# Side-chain replacements in a nanobody against ZapA

Target, cell division protein ZapA from Nitrososphaerota: MIIQEITVNGKKFNLRLADQSIMEARRLKALYNAAYEDPESFEEVSSAISNTINQLATYVEPEVSDSDLDGVIQAIMKVVEEKSKEVAELKKPETSEKLRKEPGKAHKTRKKSKK

Starting binder, a nanobody (VHH): QVQLVESGGGLVQPGGSLRLSCAASGFTVSSASMTWVRQAPGKGPEWIATIIRDGSAYYDDSTKGRFTISRDNAKNTLYLQMTSLKPEDTALYYCAKFDFTLIGGRWHVEMYRGPGTQVTVSS

Predicted complex (target, then binder):
């Protein structure tokens, strides 16, 4: 469960993200990549993108305006990624290479989406 | 009508720098979230960065620290400043945006992207 306040376009929103919504945020990133690949294939993925976004929007208060939605979505995806890195750090008994004490800027080289 | 046109690509040596431009028309670039994506031959597209209305920027880890997204509202143009270029950065780079519209209580999505500009990093 992620409970967090975000600021998007000068407005504050409250997020309440459960495990399913975290998985949905990750799926959205994959769906965006599929949409980028070929504009003519967008119709094949547009319903899935729409469904995922409508689900994610239900976890946000107050209601999101047209002009703020994509910014809120980006913030959700960032929050999910950061929390995933925090959980991974707690489960590692040893430090990865020398990033342990870096202040809040947790970039990890992803190396494993070969499939 | 939304139009996006990229420019600034070219041939550059490893370690070099380029600034890509995306000229927008049909909307104000500062009123939307804008995205850079690249696609190398034979590979799927790769999201690079998004800048949202308030100017906050989000980056993929693979290019973070080397690439910077920005915009110039007076020219209605989005930029990608690239430094420390590597051969693996060779790709077609294009800008994109998603439009979201609330219809009947449900968000619907449209996507717009430009034709792209080629970046080739080779010695």
């Amino acid at each position: 469960m992620i409970i967090q306040e975000i600021t998007v376009n000068g407005k504050k929103f409250n997020l309440r993200l459960a495990d399913q919504s975290i998985m949905e945020a990750r799926r959205l990133k994959a769906l965006y990549n599929a949409a980028y690949e070929d504009p003519e294939s967008f119709e094949e993925v547009s319903s899935a993108i729409s469904n995922t976004i409508n689900q994610l929007a239900t976890y946000v208060e107050p209601e999101v305006s047209d002009s703020d939605l994509d910014g809120v979505i980006q913030a959700i995806m960032k929050v999910v990624e950061e929390k995933s890195k925090e959980v991974a750090e707690l489960k590692k008994p040893e430090t990865s290479e020398k990033l342990r004490k870096e202040p809040g800027k947790a970039h990890k080289t992803r190396k494993k989406s070969k499939k | 009508q939304v139009q996006l046109v990229e420019s600034g690509g070219g041939l550059v040596q490893p370690g070099g720098s380029l600034r890509l431009s995306c000229a927008a028309s049909g909307f104000t670039v500062s009123s939307a979230s804008m995205t850079w994506v690249r696609q190398a031959p034979g590979k799927g597209p790769e999201w690079i960065a998004t800048i949202i209305r308030d100017g906050s920027a989000y980056y993929d880890d693979s290019t973070k620290g080397r690439f910077t997204i920005s915009r110039d509202n007076a020219k209605n143009t989005l930029y990608l400043q690239m430094t420390s270029l590597k051969p693996e950065d060779t790709a077609l780079y294009y800008c994109a945006k998603f439009d979201f519209t609330l219809i009947g209580g449900r968000w619907h999505v449209e996507m717009y992207r430009g034709p792209g500009t080629q970046v080739t990093v080779s010695s």

The site is mostly helical. The binder's framework and CDR3 surround target Y36, and CDR3 continues toward target I53, N54 and L69. CDR1 and CDR2 face target S67 to K78, with CDR2 also reaching target loop residue N9. Numbering is sequential along each chain and follows no antibody scheme.

All structures and binding changes here are computed, and none is measured at the bench. Each design is built on the best so far, the current lead, and compared with it.

## Design 1: W107S

In the W107S variant, predicted recognition of the target is intact. In CDR3, W107 lies against target I53, N54, S65, D66 and L69. Serine keeps only a backbone hydrogen bond to target N54, so the ring appears dispensable here. The starting binder remains the current lead.

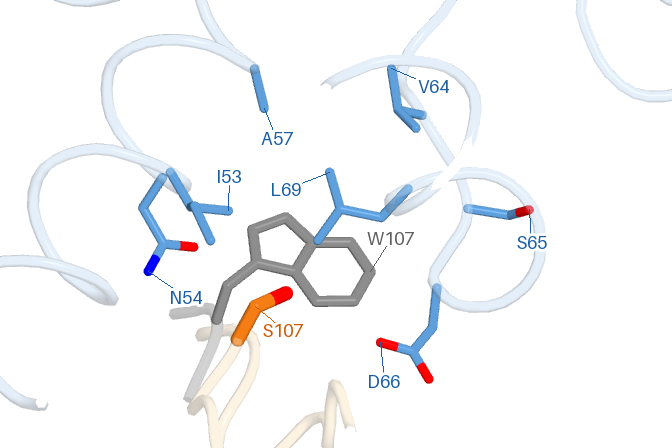
W107S near target I53, N54 and L69, with the old side chain gray, the new one orange and target residues blue. The close-ups each come from a single predicted structure, whose polar contacts are dashed; a bond that most other predictions lack is treated as absent in the text.

## Design 2: T35F/F98L

Adding T35F/F98L should make predicted binding weaker. F35 in CDR1 meets target Y36, which threonine only grazes, while L98 in CDR3 keeps target Y32 but loses Y36. The new ring may be a poor substitute for the old, though neither replacement is isolated. Both are dropped.

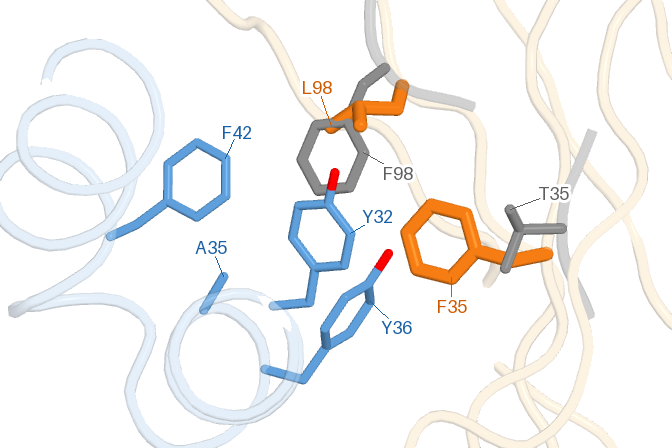
T35F and F98L beside target Y32, A35 and Y36.

## Design 3: I52G

With I52G included, the binder is expected to underperform the current lead. I52 in CDR2 rests on target G71, whereas glycine makes no lasting contact, and binder R53 and D54 lose contacts too. A side chain here probably fills space and steadies the loop. Isoleucine stays.

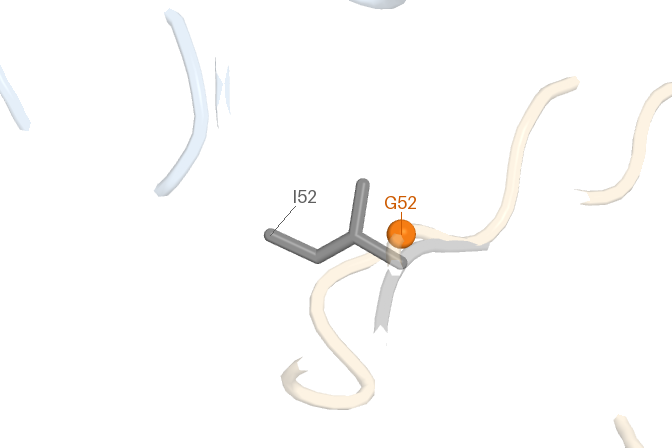
I52G, with the old binder laid onto the new pose and no target residue close enough to draw.

## Design 4: A96R

The A96R change hurts modelled binding. At the base of CDR3, arginine keeps alanine's contact with target Y36 and hydrogen-bonds to the backbone of target Y32. However, binder F98 loses target Y36, and binder R113 loses its hydrogen bond there. The long, charged chain seems to disturb its neighbors and is not kept.

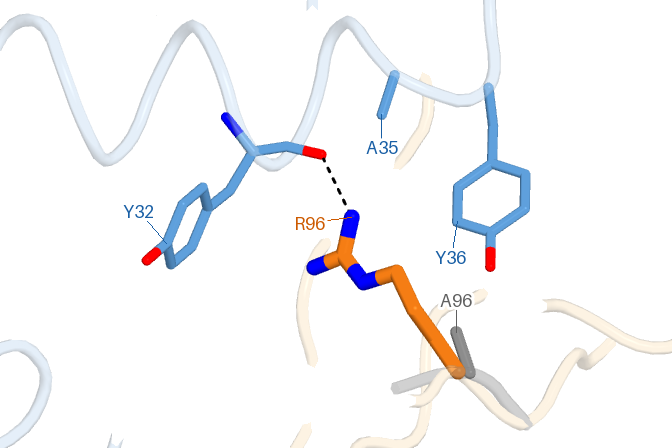
A96R beside target Y32, A35 and Y36.

## Design 5: R53T/Y58D/W107Y

R53T/Y58D/W107Y makes the binder engage the target about equally well in the prediction. The pose shifts: in CDR2, position 53 moves from target S67 to G71, and position 58 trades packing on target Q74 and K78 for a salt bridge to K29. Binder Y107 hydrogen-bonds to target D66. Gains may offset losses, and the current lead stands.

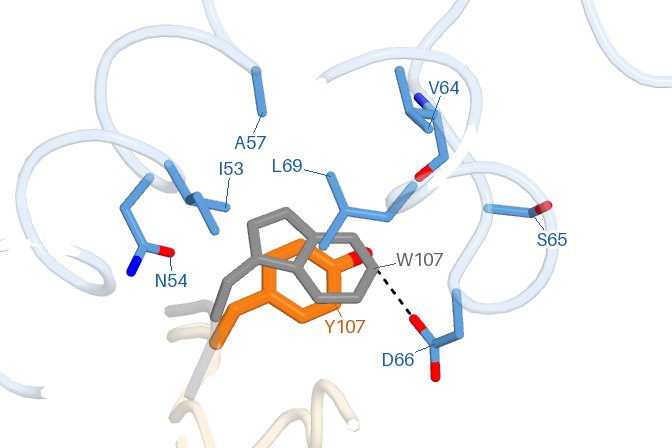
W107Y near target N54, D66 and L69.

## Design 6: S33D/D54E

As for S33D/D54E, the binder is predicted to hold the target far more loosely. S33 in CDR1 touches target D70, so aspartate brings two negative charges together. The longer E54 loses the hydrogen bonds between binder D54 and target N9. Either effect could contribute, and the pair is discarded.

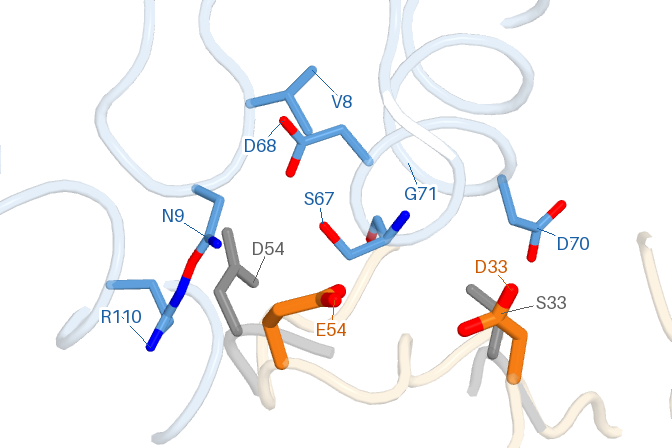
S33D and D54E near target N9, S67 and D70.

## Design 7: T35S

In the T35S variant, computed recognition is essentially unchanged. Both threonine and serine only brush target Y36, so the missing methyl group probably does little. The current lead keeps T35.

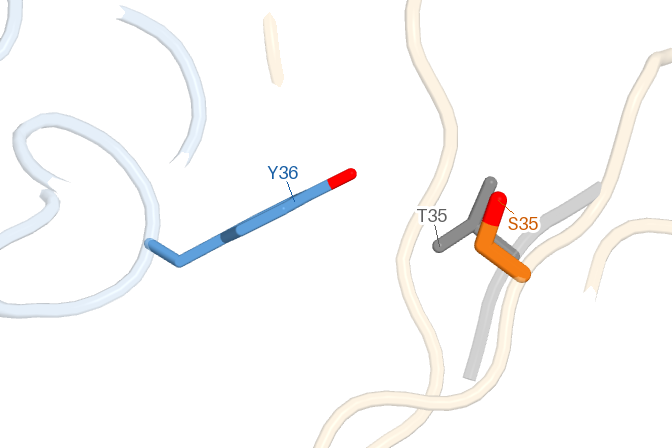
T35S beside target Y36.

## Design 8: R106T

Adding R106T is expected to make binding tighter. In CDR3, R106 hydrogen-bonds to target N51 and lies against N54, while threonine hardly reaches the helix. Binder L102 gains a backbone hydrogen bond to target D66, so the loop may settle differently, but the local contacts do not explain the gain. This becomes the current lead.

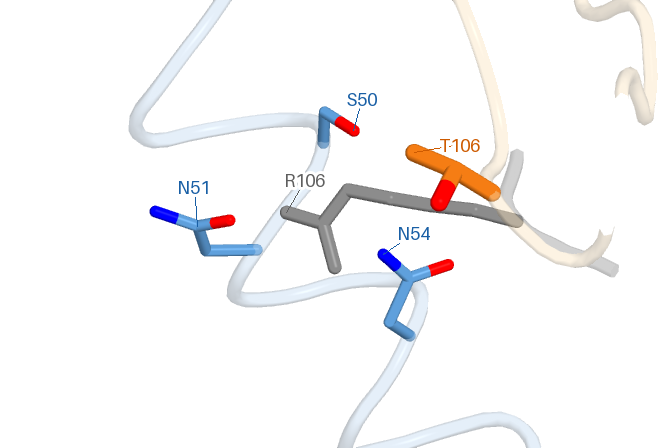
R106T beside target S50, N51 and N54.

## Design 9: D54E/Y58P/T106N

Carrying D54E/Y58P/T106N, the binder is predicted to fall far behind the current lead. Binder E54 again loses the hydrogen bonds to target N9, and proline gives up tyrosine's packing on target Q74, A75 and K78. Binder N106 touches target N54. The damage plausibly lies in CDR2, whose backbone proline may also strain. Nothing carries forward.

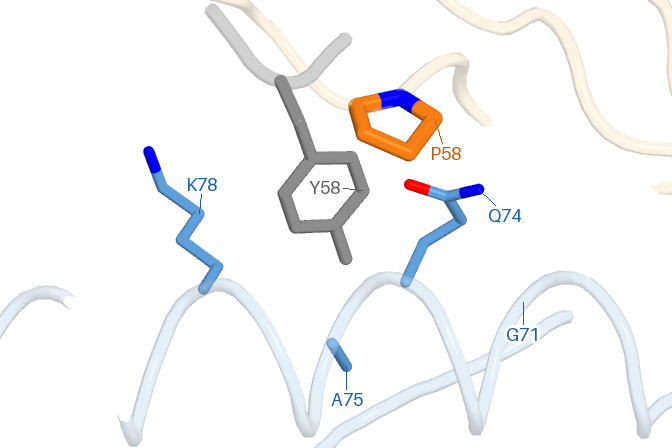
Y58P facing target Q74, A75 and K78.

## Design 10: S33E/T50K/L102I

The S33E/T50K/L102I change hurts predicted binding badly. In a shifted pose, binder E33 only skims target D70, and position 50 in CDR2 leaves target Q74 for N33 and Y36. Binder I102 touches target D66 without the earlier backbone hydrogen bond. Two long, charged chains may not fit where small ones sit. The set is dropped.

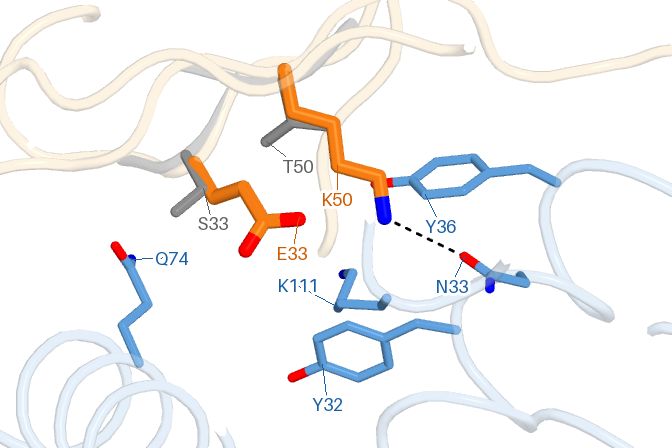
S33E and T50K near target N33, Y36 and Q74, with the old binder laid onto the new pose.

## Design 11: S33Y/W107N

S33Y/W107N makes the binder far worse in computed binding. The complex cannot be placed reliably, so no new contacts explain the result. Since binder position 107 tolerates serine and tyrosine in earlier designs, suspicion falls on the bulky Y33, replacing a serine that sits against target D70. The current lead stands.

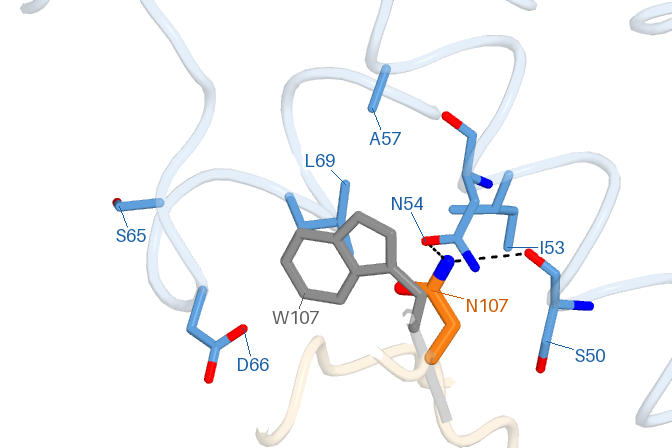
W107N with target I53, N54 and L69.

## Design 12: F100W

With F100W, the modelled hold on the target is looser. F100 in CDR3 nestles among target I53, L69, D70 and I73. Tryptophan also reaches target I49 and hydrogen-bonds to D70, but binder L102 loses its bond to target D66. The larger ring may displace the loop despite its added contacts. Phenylalanine stays.

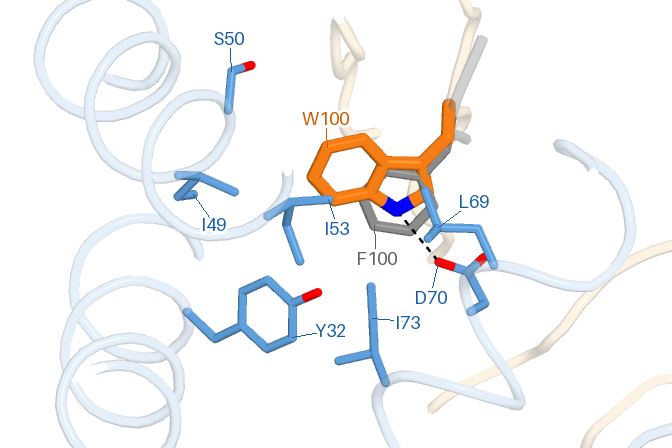
F100W among target I49, I53, L69, D70 and I73.

## Design 13: Y58L/F98N/T106S

In the Y58L/F98N/T106S variant, predicted recognition is much poorer. Binder L58 keeps target Q74 but loses A75 and K78, and the polar N98 scarcely meets target Y32 and Y36. Binder position 106 remains peripheral. Removing two aromatic rings is the likely cost, and the design is set aside.

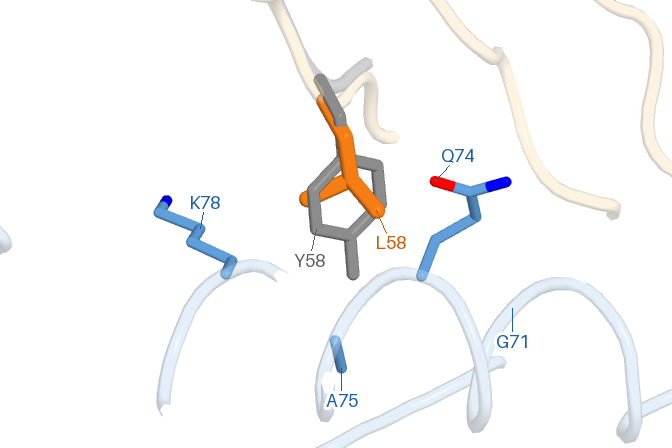
Y58L facing target Q74, A75 and K78.

## Design 14: A96W/L102N

Adding A96W/L102N should tighten modelled binding. Where alanine touches only target Y36, tryptophan also reaches A35 and F42, a patch that suits an aromatic ring. Binder N102 loses the backbone bond to target D66. The pose shifts, and binder R53 finds new hydrogen bonds to target D66 and D70. Both replacements enter the current lead.

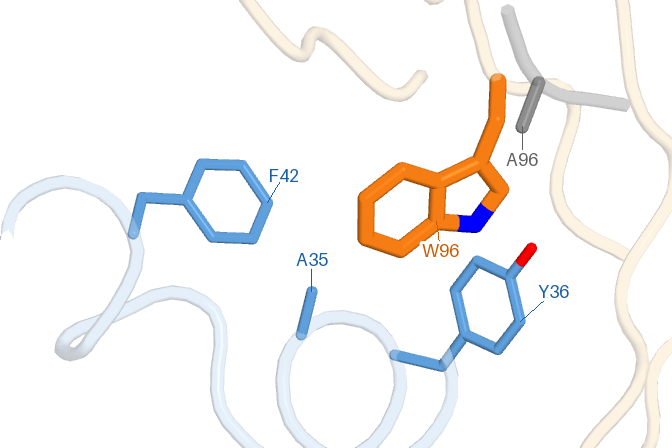
A96W beside target A35, Y36 and F42.

## Design 15: N102A

With N102A included, the binder is expected to track the current lead closely. Neither residue does more than graze target D66. The asparagine side chain thus seems unnecessary for the preceding gain, which points toward binder W96, although losing leucine could also matter. N102 stays.

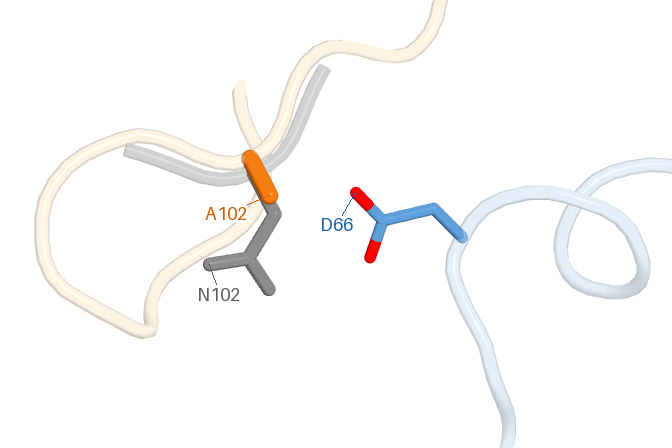
N102A beside target D66.

## Design 16: I52L/S56R/F100M

The I52L/S56R/F100M change sharply reduces predicted binding. Binder L52 keeps target G71 but trades D70 for Q74, and R56 in CDR2 makes a new hydrogen bond to the backbone of target T7. Binder M100 loses target I73. Altered side-chain shapes may loosen the packing, but the effects cannot be separated. All are dropped.

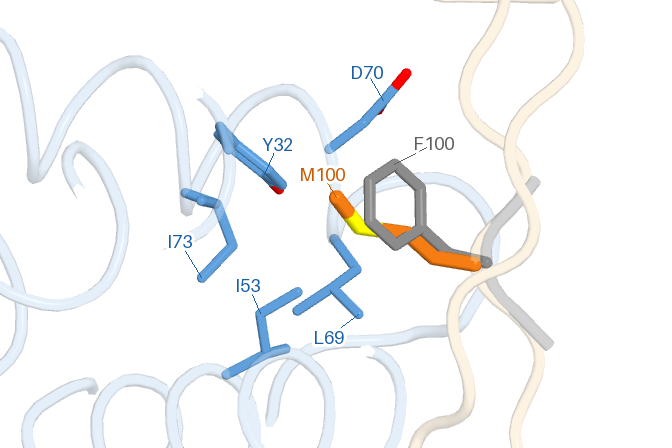
F100M among target I53, L69, D70 and I73.

## Design 17: A32T/I52T/T106R

A32T/I52T/T106R makes the binder engage the target better in the prediction. T32 in CDR1 just reaches target D70, and binder T52 adds target Q74 to D70 and G71. Binder R106 regains its bond to target N51, while binder S33 and N102 now hydrogen-bond to target D70 and D66, respectively. Threonine may suit this polar surface, and design 8 cautions against crediting arginine. This becomes the current lead.

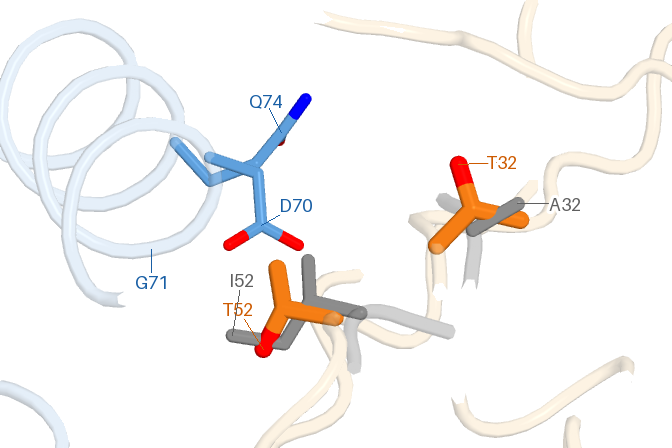
A32T and I52T near target D70, G71 and Q74.

## Design 18: S33G/Y58N

For S33G/Y58N, computed binding is far looser. Binder G33 bonds to target D70 through its backbone but lacks serine's packing. Binder N58 hydrogen-bonds to target Q74 and leaves A75 and K78. These bonds apparently cannot make up for the lost surface, and neither replacement is kept.

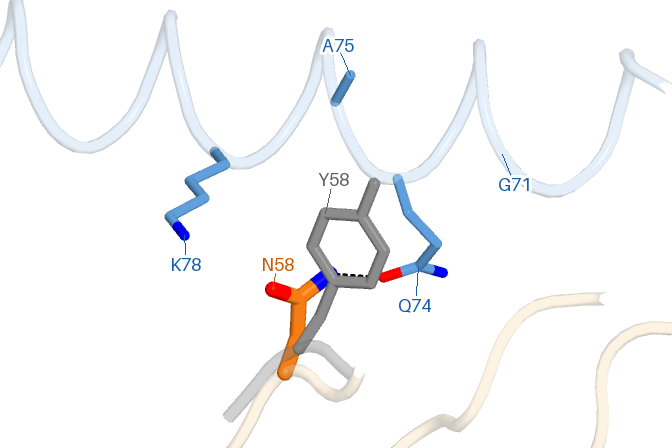
Y58N facing target Q74, A75 and K78.

## Design 19: Y58N/W96V

In the Y58N/W96V variant, predicted recognition is much poorer. Valine, like tryptophan, touches target Y36, but binder N58 only brushes target K78, and binder T50 and T52 lose contacts along that helix. Binder Y58 may help seat CDR2, though valine could share the blame. The current lead stands.

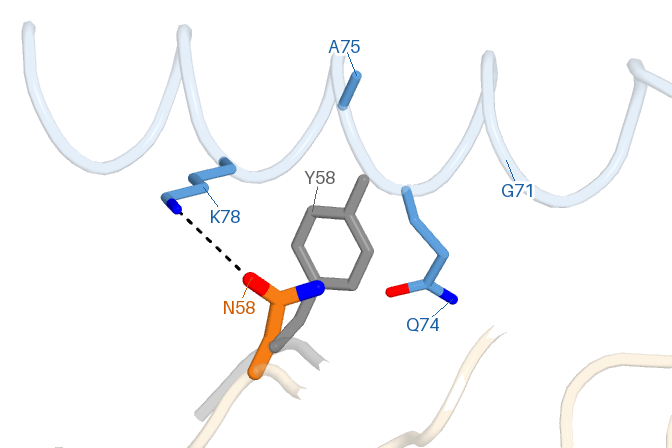
Y58N near target G71, Q74, A75 and K78.

## The final design and what the target wants

Design 17 is the best overall, with a confidently modelled interface and far better predicted binding than the start. It carries A32T/I52T/A96W/L102N, with position 106 back at arginine.

Final binder: QVQLVESGGGLVQPGGSLRLSCAASGFTVSSTSMTWVRQAPGKGPEWIATITRDGSAYYDDSTKGRFTISRDNAKNTLYLQMTSLKPEDTALYYCWKFDFTNIGGRWHVEMYRGPGTQVTVSS

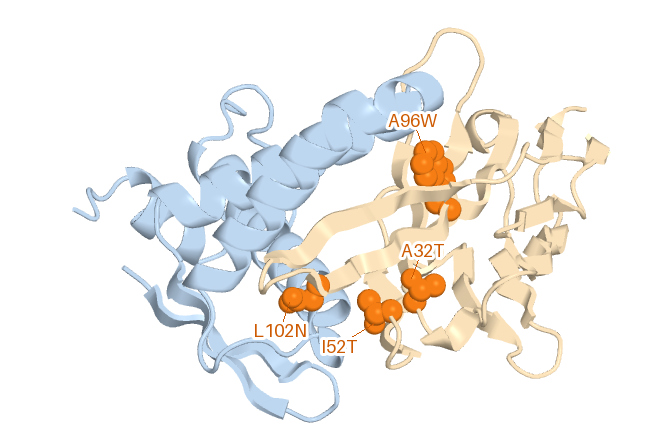
The final complex, with the target pale blue, the binder pale orange and side chains that differ from the start as orange spheres.

The predictions favor aromatic binder residues on three patches: W96 and F98 around target Y36, F100 against target I53 and L69, and Y58 across target Q74, A75 and K78. Near target D70 and G71 they favor compact polar residues, S33 and T52, with binder D54 hydrogen-bonding to target N9. Much of this is inferred from combined replacements.

The binder has more freedom at 102 and 107, and the preference at 106 is unsettled. The predictions disfavor glycine at 52, arginine at 96 and tryptophan at 100, each tested alone. Every combination with an acidic residue, tyrosine or glycine at 33, or with glutamate at 54, fares far worse. Losing binder Y58 is tolerated only in a shifted pose where aspartate finds a salt bridge to target K29.